The binder covered a patch of chorismate mutase from Methanomassiliicoales made up of a loop and the helices around it, where hydrophobic side chains lay among lysines, arginines and glutamates.

Target sequence: MDLETLREEIRKKDSMIIELIAERTALAEEIAKVKIETNEPLRDLEVEKKVITRYIDEGVSKGLSADTMKTVASALITEAVESESRLMNEDSGNLPAIGNADRQHLADDDK

Starting minibinder, 85 residues: HLLNPEQQAALLEYTGKDADEFISELRRLVEAGEITDDELIQRADDFIDDYAEEHGFTPAEKRFFQFTINTPVFELYLLRLDLNQ

Structure prediction before any mutation:
């Protein structure tokens, strides 16, 4: 196989990777919507640790660098967290008329 | 239920000094090699739960606080992995 053919195969793999990242991020966004509806935490460090560990373990089993897999997994988590941040900001402006209780609670400084 | 941006900013101001002190102590322990992954996560969970209870946070306030604490704690977890390589 010549160099140009190999480069074409890499471009195909890159497109597949990008699509999977987009799909993963869309699923993370749907999960975040469920968490918001059920008052669950949006960031769960045990889950994030498990993702990092799985990427490292599975990547190393395939001959990949642990540091590279840590970096890839952390980037994917960061992308998901940015999507969650957008969700928190998009829906926050439609508060019911709760009055000033939340503001007075948040404005109380006990320091 | 979500906090609006004004409520988010107010909560960050309300918690900021205590959060900074907590994160600084965790960073010291990570840099000194004195804390494990499980201990790091457990301390963050305990701080979030205890602080939210002490200050009477609503579920929406606690969820936002968890998000704001766990973001820098995740960075400390990554730092710990780097230092132990």
């Amino acid at each position: 196989m010549d160099l140009e053919t190999l480069r074409e195969e890499i471009r195909k793999k890159d497109s597949m990777i990008i699509e999977l990242i987009a799909e993963r991020t869309a699923l993370a966004e749907e999960i975040a919507k469920v968490k918001i509806e059920t008052n669950e935490p949006l960031r769960d460090l045990e889950v994030e640790k498990k993702v990092i560990t799985r990427y490292i373990d599975e990547g190393v089993s395939k001959g990949l660098s642990a540091d590279t897999m840590k970096t890839v997994a952390s980037a994917l988590i960061t992308e998901a967290v940015e999507s969650e941040s957008r969700l928190m900001n998009e829906d926050s402006g439609n508060l019911p008329a709760i009055g000033n209780a939340d503001r007075q609670h948040l404005a109380d400084d006990d320091k | 239920h979500l906090l609006n941006p004004e409520q988010q900013a107010a909560l960050l101001e309300y918690t900021g000094k205590d959060a900074d002190e907590f994160i600084s102590e965790l960073r010291r322990l990570v840099e000194a090699g004195e804390i494990t992954d499980d201990e790091l996560i457990q301390r963050a969970d305990d701080f979030i739960d205890d602080y939210a209870e002490e200050h009477g946070f609503t579920p929406a306030e606690k969820r936002f606080f968890q998000f704001t604490i766990n973001t820098p704690v995740f960075e400390l977890y990554l730092l710990r992995l780097d230092l132990n390589q």

At the outset, binder helix 3 ran from the target's N39–R43 loop past L45 and I52 to K70. Helix 2 sat by target E46 and K49, while the binder's N-terminal loop and helix 1 mostly faced the stretch from target M88 to L106. Nothing here was measured: the structures and the outcomes were all computed. Each variant was made from the current lead and compared with it.

## Variant 1: P5→E + Y51→G

In complex with the target, P5→E + Y51→G was predicted to be affinity-neutral, so the starting design remained the lead. P5 in helix 1 had only grazed target S92, and the glutamate only grazed N89. Position 51 in helix 2 had no lasting contact in either form. The binder shifted, gaining a salt bridge from its D37 to target K49 but losing the packing of its F74 against R43, with no net benefit.

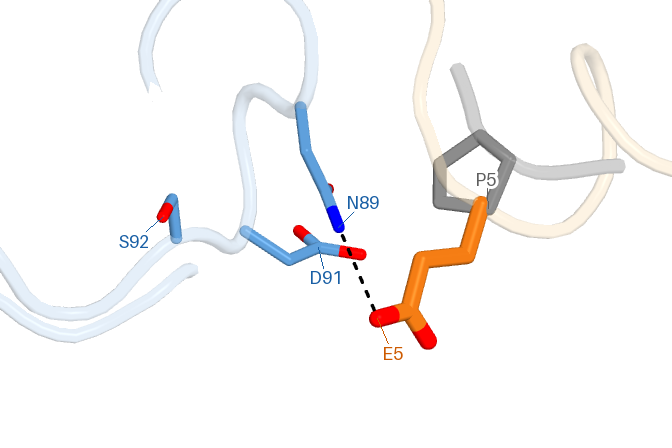
P5→E, with the old side chain in gray, the new one in orange, and target N89, D91 and S92 in blue. Only one of the repeated predictions is pictured each time, with dashes for its possible hydrogen bonds; only those that persist from model to model count as bonds in the text.

## Variant 2: Q66→A

Q66→A reduced predicted target engagement relative to the current lead and was dropped. Q66 in helix 3 had rested against P41 in the target loop, a contact alanine did not keep. A methyl group was probably too short to span the gap.

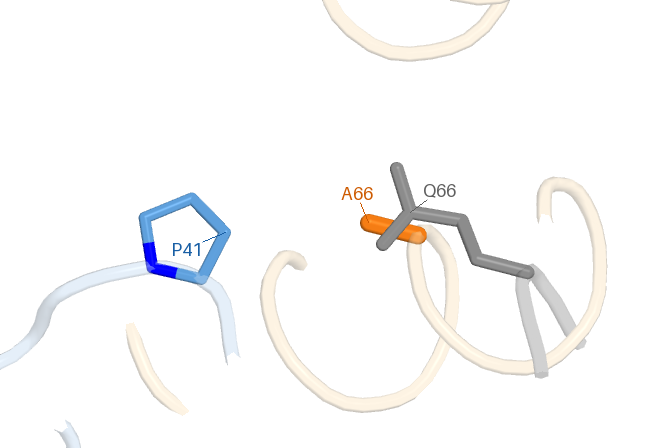
Q66→A beside target P41.

## Variant 3: L78→I

Modelled against the target, L78→I gave essentially no change in affinity and was not kept. The leucine, late in helix 3, had packed against target K70 and S74, whereas isoleucine just brushed I52 and S74. The site seemed to tolerate lighter contact from a similar aliphatic side chain.

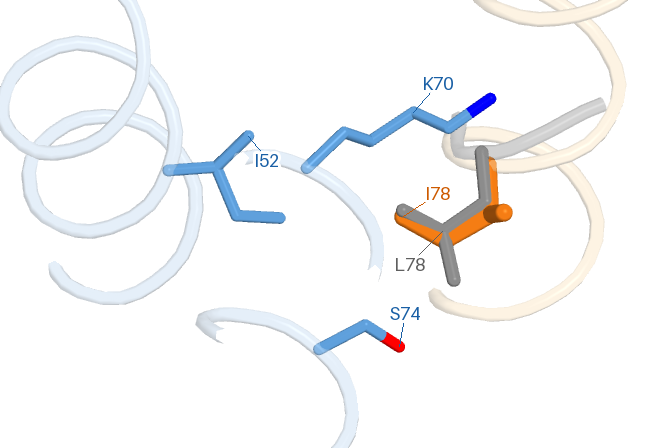
L78→I with target I52, K70 and S74.

## Variant 4: L2→F + F74→Y

The predicted affinity of L2→F + F74→Y decreased, and the lead stood. In the N-terminal loop, F2 kept leucine's contacts with target I36, M88 and S92 and traded D91 for L42. In helix 3, Y74 still lay against target R43, E48, I52 and I77 but lost L45. A hydroxyl may have been awkward in that partly hydrophobic site, although the larger residue at position 2 could equally have been responsible.

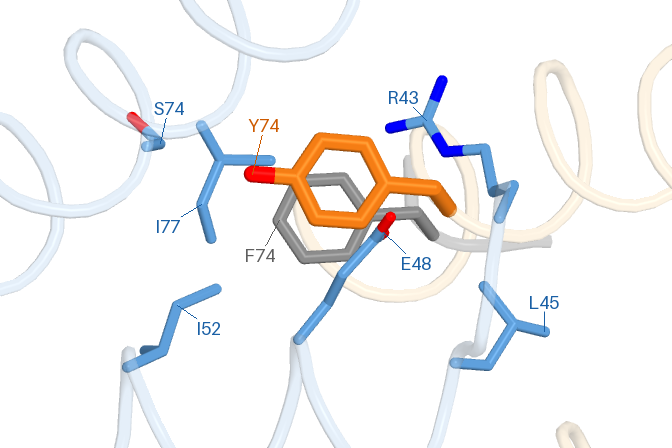
F74→Y among target R43, L45, E48, I52, S74 and I77.

## Variant 5: Y77→D

With Y77→D, the binder's computed hold on the target was far looser, and the mutation was discarded. Y77 in helix 3 had lain against target K49 and I52. The variant could not be placed reliably, leaving its contacts unknown. Aspartate might seem a natural partner for lysine, but the result suggested that a broad ring covering the isoleucine and the lysine's carbon chain mattered more than charge.

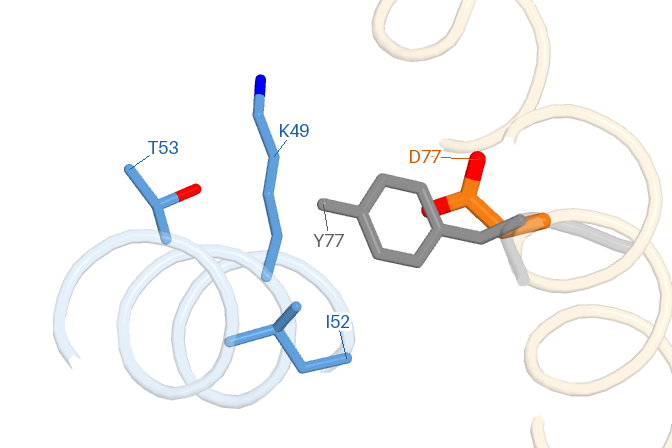
Y77→D with target K49, I52 and T53.

## Variant 6: F67→Q

Honestly, F67→Q looked like a step backward in the prediction, and it was not kept. F67 in helix 3 had sat against target V81 and M88, both good partners for an aromatic ring. With glutamine, the model gave no trustworthy arrangement of the complex, plausibly because a polar amide could not replace that hydrophobic packing.

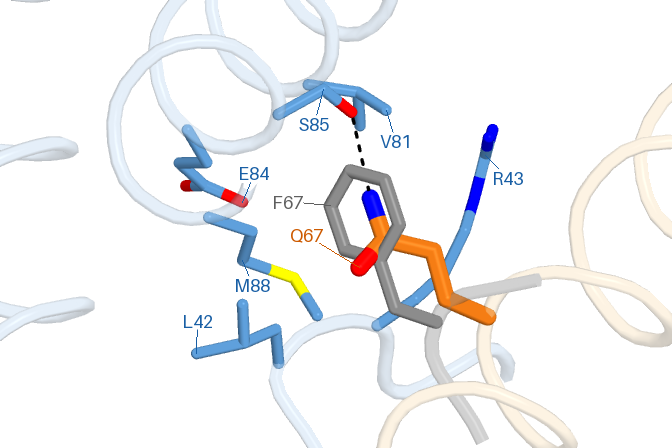
F67→Q with target L42, R43, V81, E84, S85 and M88.

## Variant 7: N4→Y + E6→Q

N4→Y + E6→Q was affinity-neutral in the modelled complex, leaving the lead unchanged. Tyrosine in the N-terminal loop kept the contact with target S92 and added L95. Glutamine in helix 1 gave up the E6 salt bridge to target R103 for a glancing touch. Either the effects cancelled or neither contact counted for much.

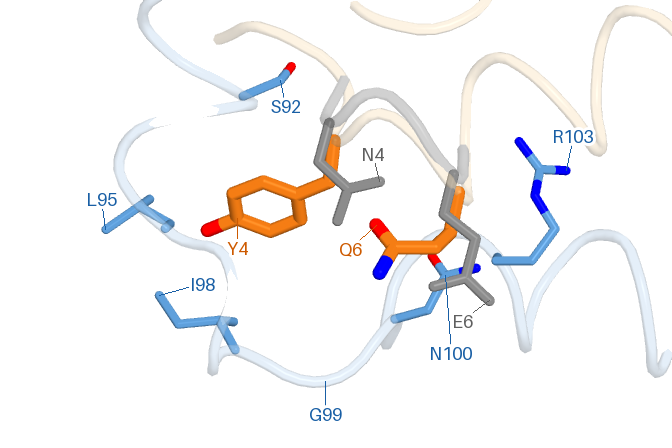
N4→Y + E6→Q near target S92, L95, I98 and R103.

## Variant 8: L3→E + G16→E

Computed engagement fell below that of the current lead with L3→E + G16→E, so both were dropped. Loop position 3 went from skimming target M88 and S92 to skimming D91 and S92, and position 16 in helix 1 held no stable contact either way. The binder moved, and its L2 lost target I36, M88 and D91. Repulsion between E3 and target D91 may have contributed, but the mutations were not tested separately.

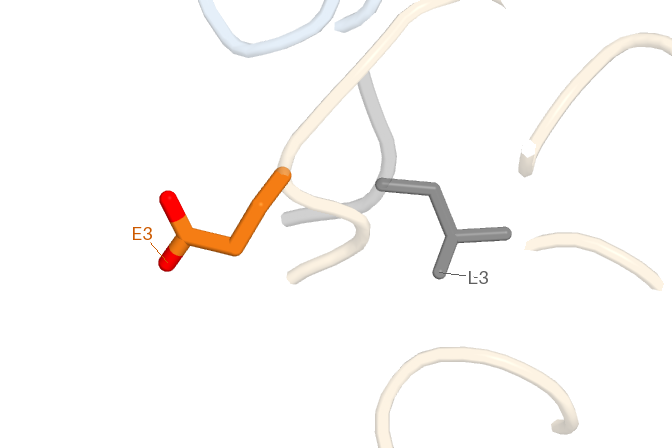
L3→E, with the old binder laid onto the new pose and no target residue near enough to draw.

## Variant 9: P59→V + L78→H

P59→V + L78→H brought a predicted loss in affinity and was set aside. At opposite ends of helix 3, P59 had lightly touched target N39, and L78 had packed against K70 and S74. The new complex was too uncertain to read contacts from. Histidine's polarity and the loss of proline's backbone constraint were both possible causes.

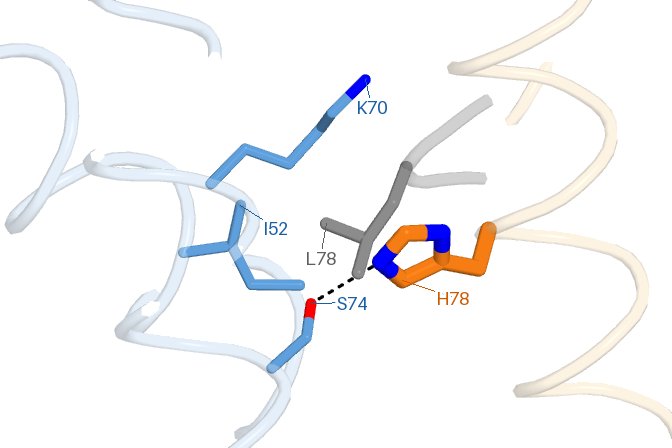
L78→H with target I52, K70 and S74.

## Variant 10: D18→N + D38→T

The modelled affinity of D18→N + D38→T was maintained, and the starting design stayed in front. Position 18 in helix 1 had no regular target partner before or after. D38 in helix 2 had formed a salt bridge with target K49 while lying near the like-charged E46. Threonine only grazed K49, so it may have removed an attraction and a repulsion together.

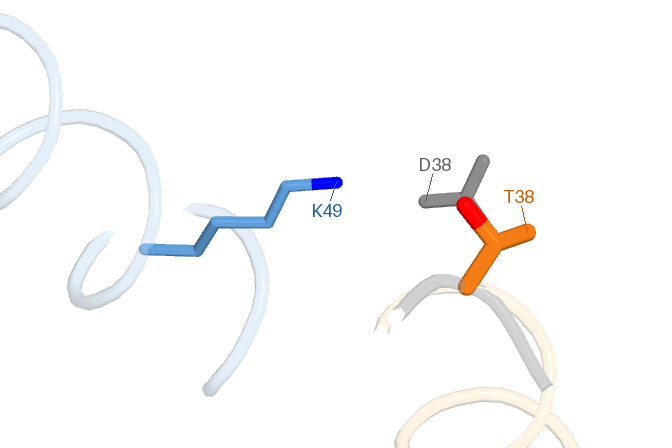
D38→T beside target K49.

## Variant 11: D18→L + R63→Q

D18→L + R63→Q tightened the binder's predicted hold and became the current lead. R63 in helix 3 had hydrogen-bonded to target N39 and the I36 backbone. Glutamine bonded instead to the backbone of K35 and E40, keeping the packing against L42. The binder also shifted, settling its P59 against target N39.

A shorter, neutral amide may have fitted the loop's exposed backbone better than arginine did. L18 made no lasting target contact, but an indirect contribution could not be excluded.

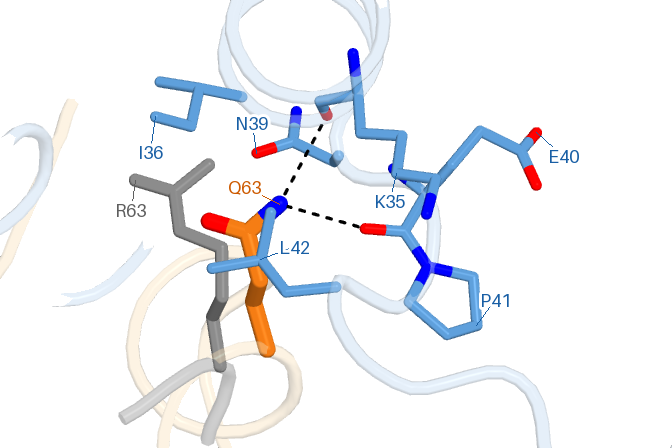
R63→Q with target K35, I36, N39, E40, P41 and L42.

## Variant 12: P5→T + N70→E

P5→T + N70→E looked like a setback in the model and was not carried forward. Position 5 lost its faint contact with target S92. N70 in helix 3 had hydrogen-bonded to the target R43 backbone and packed against L45, while glutamate packed against both without that bond. Burying a carboxylate there may have been costly, though the threonine's share was unknown.

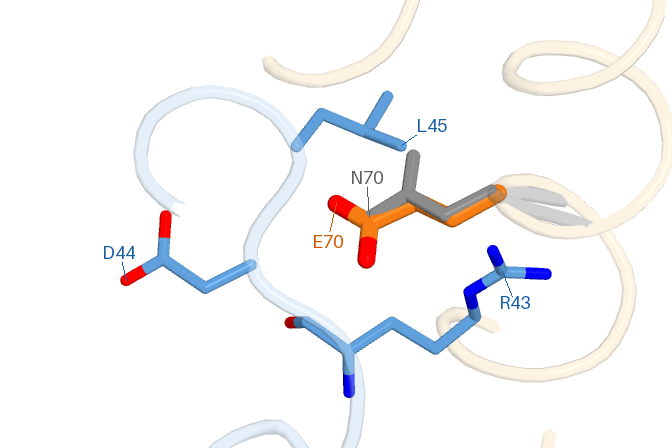
N70→E with target R43, D44 and L45.

## Variant 13: N70→A + T71→Q

In the predicted complex, N70→A + T71→Q was affinity-enhancing, and it took over as lead. A70 gave up the backbone hydrogen bond and packed against target R43 and L45, while its helix 3 neighbour Q71 hydrogen-bonded to R43 as threonine had. In the shifted pose, binder Q66 gained a bond to the R43 backbone and binder Q8 one to target N89, although binder F74 lost contact with R43 and L45.

The small alanine may have let the helix settle so that Q66 could take over the backbone bond. This pair alone could not show which mutation was responsible.

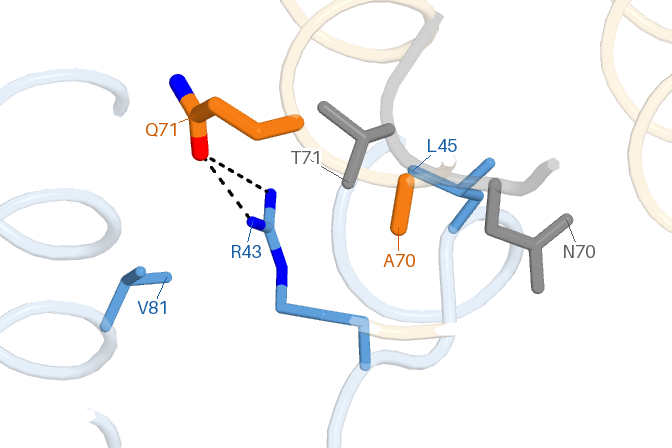
N70→A + T71→Q with target R43, L45 and V81.

## Variant 14: E21→A

E21→A improved predicted engagement over the current lead and was kept. Neither residue at this helix 1 position made a persistent target contact, so local contacts did not explain the gain. Elsewhere, target R103 picked up a salt bridge with binder E61 and a hydrogen bond with the binder's G56 backbone, suggesting an indirect effect.

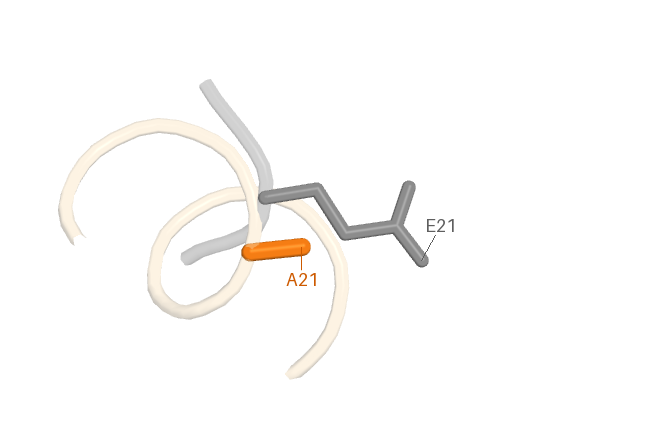
E21→A, with no target residue close enough to show.

## Variant 15: A70→N

A70→N gave a large computed loss in affinity, so alanine stayed. The restored asparagine still packed against target R43 and L45, but it did not recover its earlier bond to the R43 backbone, and binder Q66 lost its own. This reversion showed that alanine mattered in the lead containing Q71. The likely reason was that a larger residue kept position 66 from reaching the target backbone.

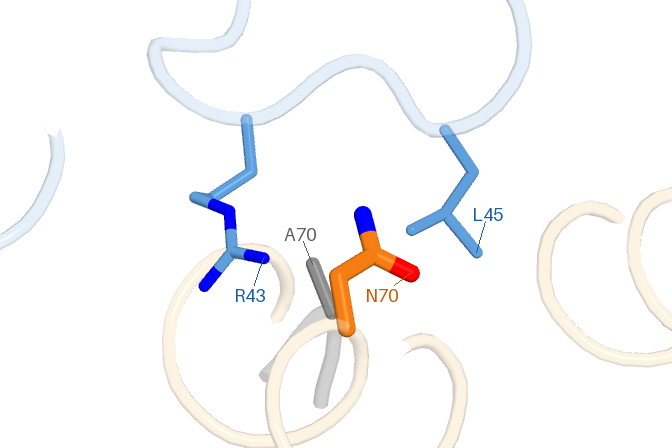
A70→N beside target R43 and L45.

## Variant 16: P5→K + Q66→N + R80→L

The predicted affinity of P5→K + Q66→N + R80→L increased, and all three mutations entered the lead. N66 kept the packing against target P41 and the bond to the R43 backbone, though it no longer packed against R43. Unlike the earlier alanine, the shorter amide still reached the loop. K5 lost proline's light touch on target S92, and position 80 in helix 3 had no stable contact in either form. The contacts did not explain the gain or single out one mutation.

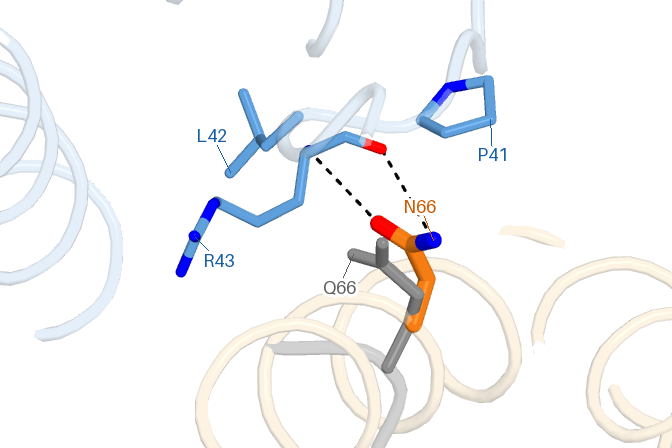
Q66→N with target P41, L42 and R43.

## Variant 17: E6→D

E6→D left the modelled hold neither tighter nor looser and was not adopted. In the current lead, E6 no longer had its original salt bridge to target R103, and aspartate found no lasting partner either. Shortening a free side chain while keeping its charge apparently changed little.

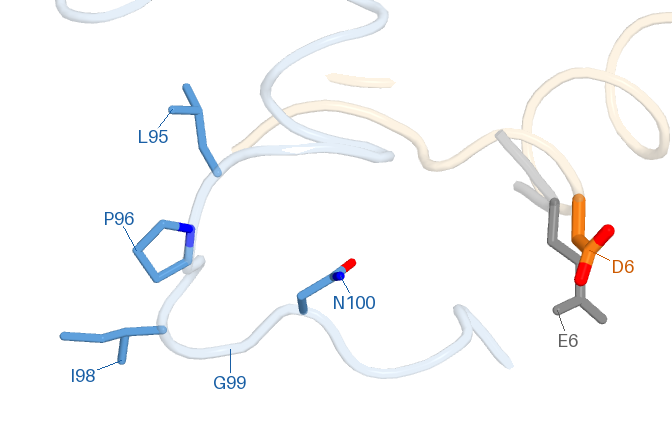
E6→D near target L95, P96, I98, G99 and N100.

## Variant 18: K5→M + Y77→W

K5→M + Y77→W looked like a long step backward in the prediction and was rejected. M5 only brushed target N89 and S92, and W77 lay against K49 and I52 just as tyrosine had, so the contacts offered no clear explanation. The bulkier indole may have fitted poorly, which would agree with the sensitivity seen with aspartate, but the methionine could not be ruled out.

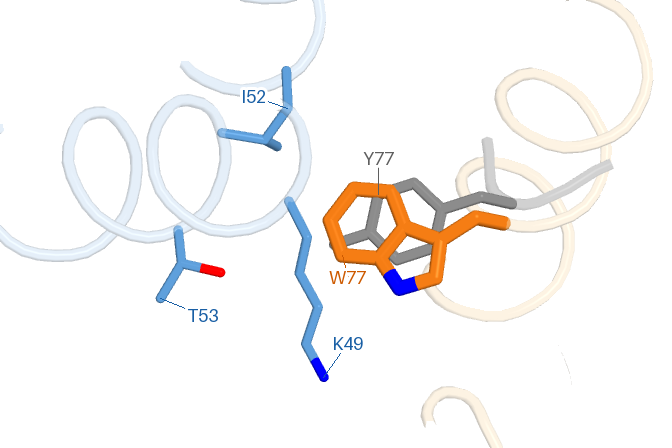
Y77→W with target K49, I52 and T53.

## Variant 19: D37→Y

D37→Y was predicted to be affinity-reducing and was dropped. In the lead, D37 in helix 2 formed a salt bridge with target K49, which tyrosine merely grazed. Farther off, binder Q63 lost its packing against target P41 and L42 and its bond to the L42 backbone. The charge pair may therefore have helped position the binder as a whole.

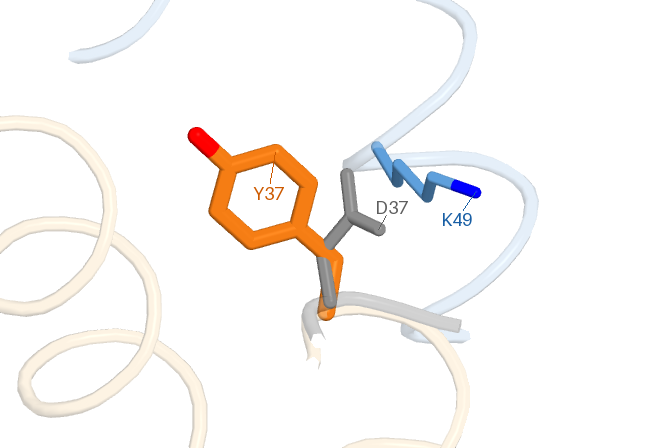
D37→Y beside target K49.

## The resulting design

The best design was variant 16, predicted to bind far better than the start. It carried P5→K + D18→L + E21→A + R63→Q + Q66→N + N70→A + T71→Q + R80→L, and its interface was modelled with confidence.

Final sequence: HLLNKEQQAALLEYTGKLADAFISELRRLVEAGEITDDELIQRADDFIDDYAEEHGFTPAEKQFFNFTIAQPVFELYLLLLDLNQ

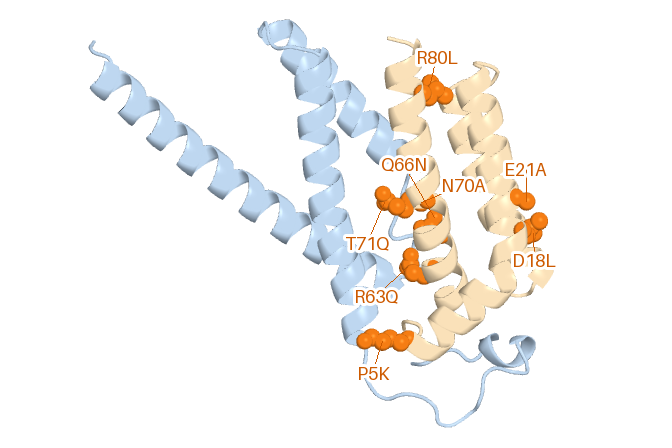
The whole final complex, with the target in pale blue, the binder in pale orange and side chains that differ from the start as orange spheres.

The predictions favored a binder whose helix 3 carried most of the interface. Facing the target's E40–R43 loop, they favored neutral amides: Q63 and N66 bonding to the backbone, and Q71 bonding to R43, although each arrived alongside other mutations. Among them, position 70 did best as a small alanine against target R43 and L45.

Along the target's helices, the favored binder residues were F67 against V81 and M88, F74 against E48 and I77, Y77 against K49 and I52, and leucine or isoleucine at 78. In helix 2, an aspartate at 37 was worth keeping opposite target K49, while D38 appeared replaceable.

The predictions argued against trading the rings at 67 and 77 for smaller polar groups, trimming 66 to alanine, enlarging 70, or replacing the charge at 37 with a ring. Tyrosine at 74, tryptophan at 77, histidine at 78 and glutamate at 3 also looked best avoided, with less certainty because each was tried only with a second mutation.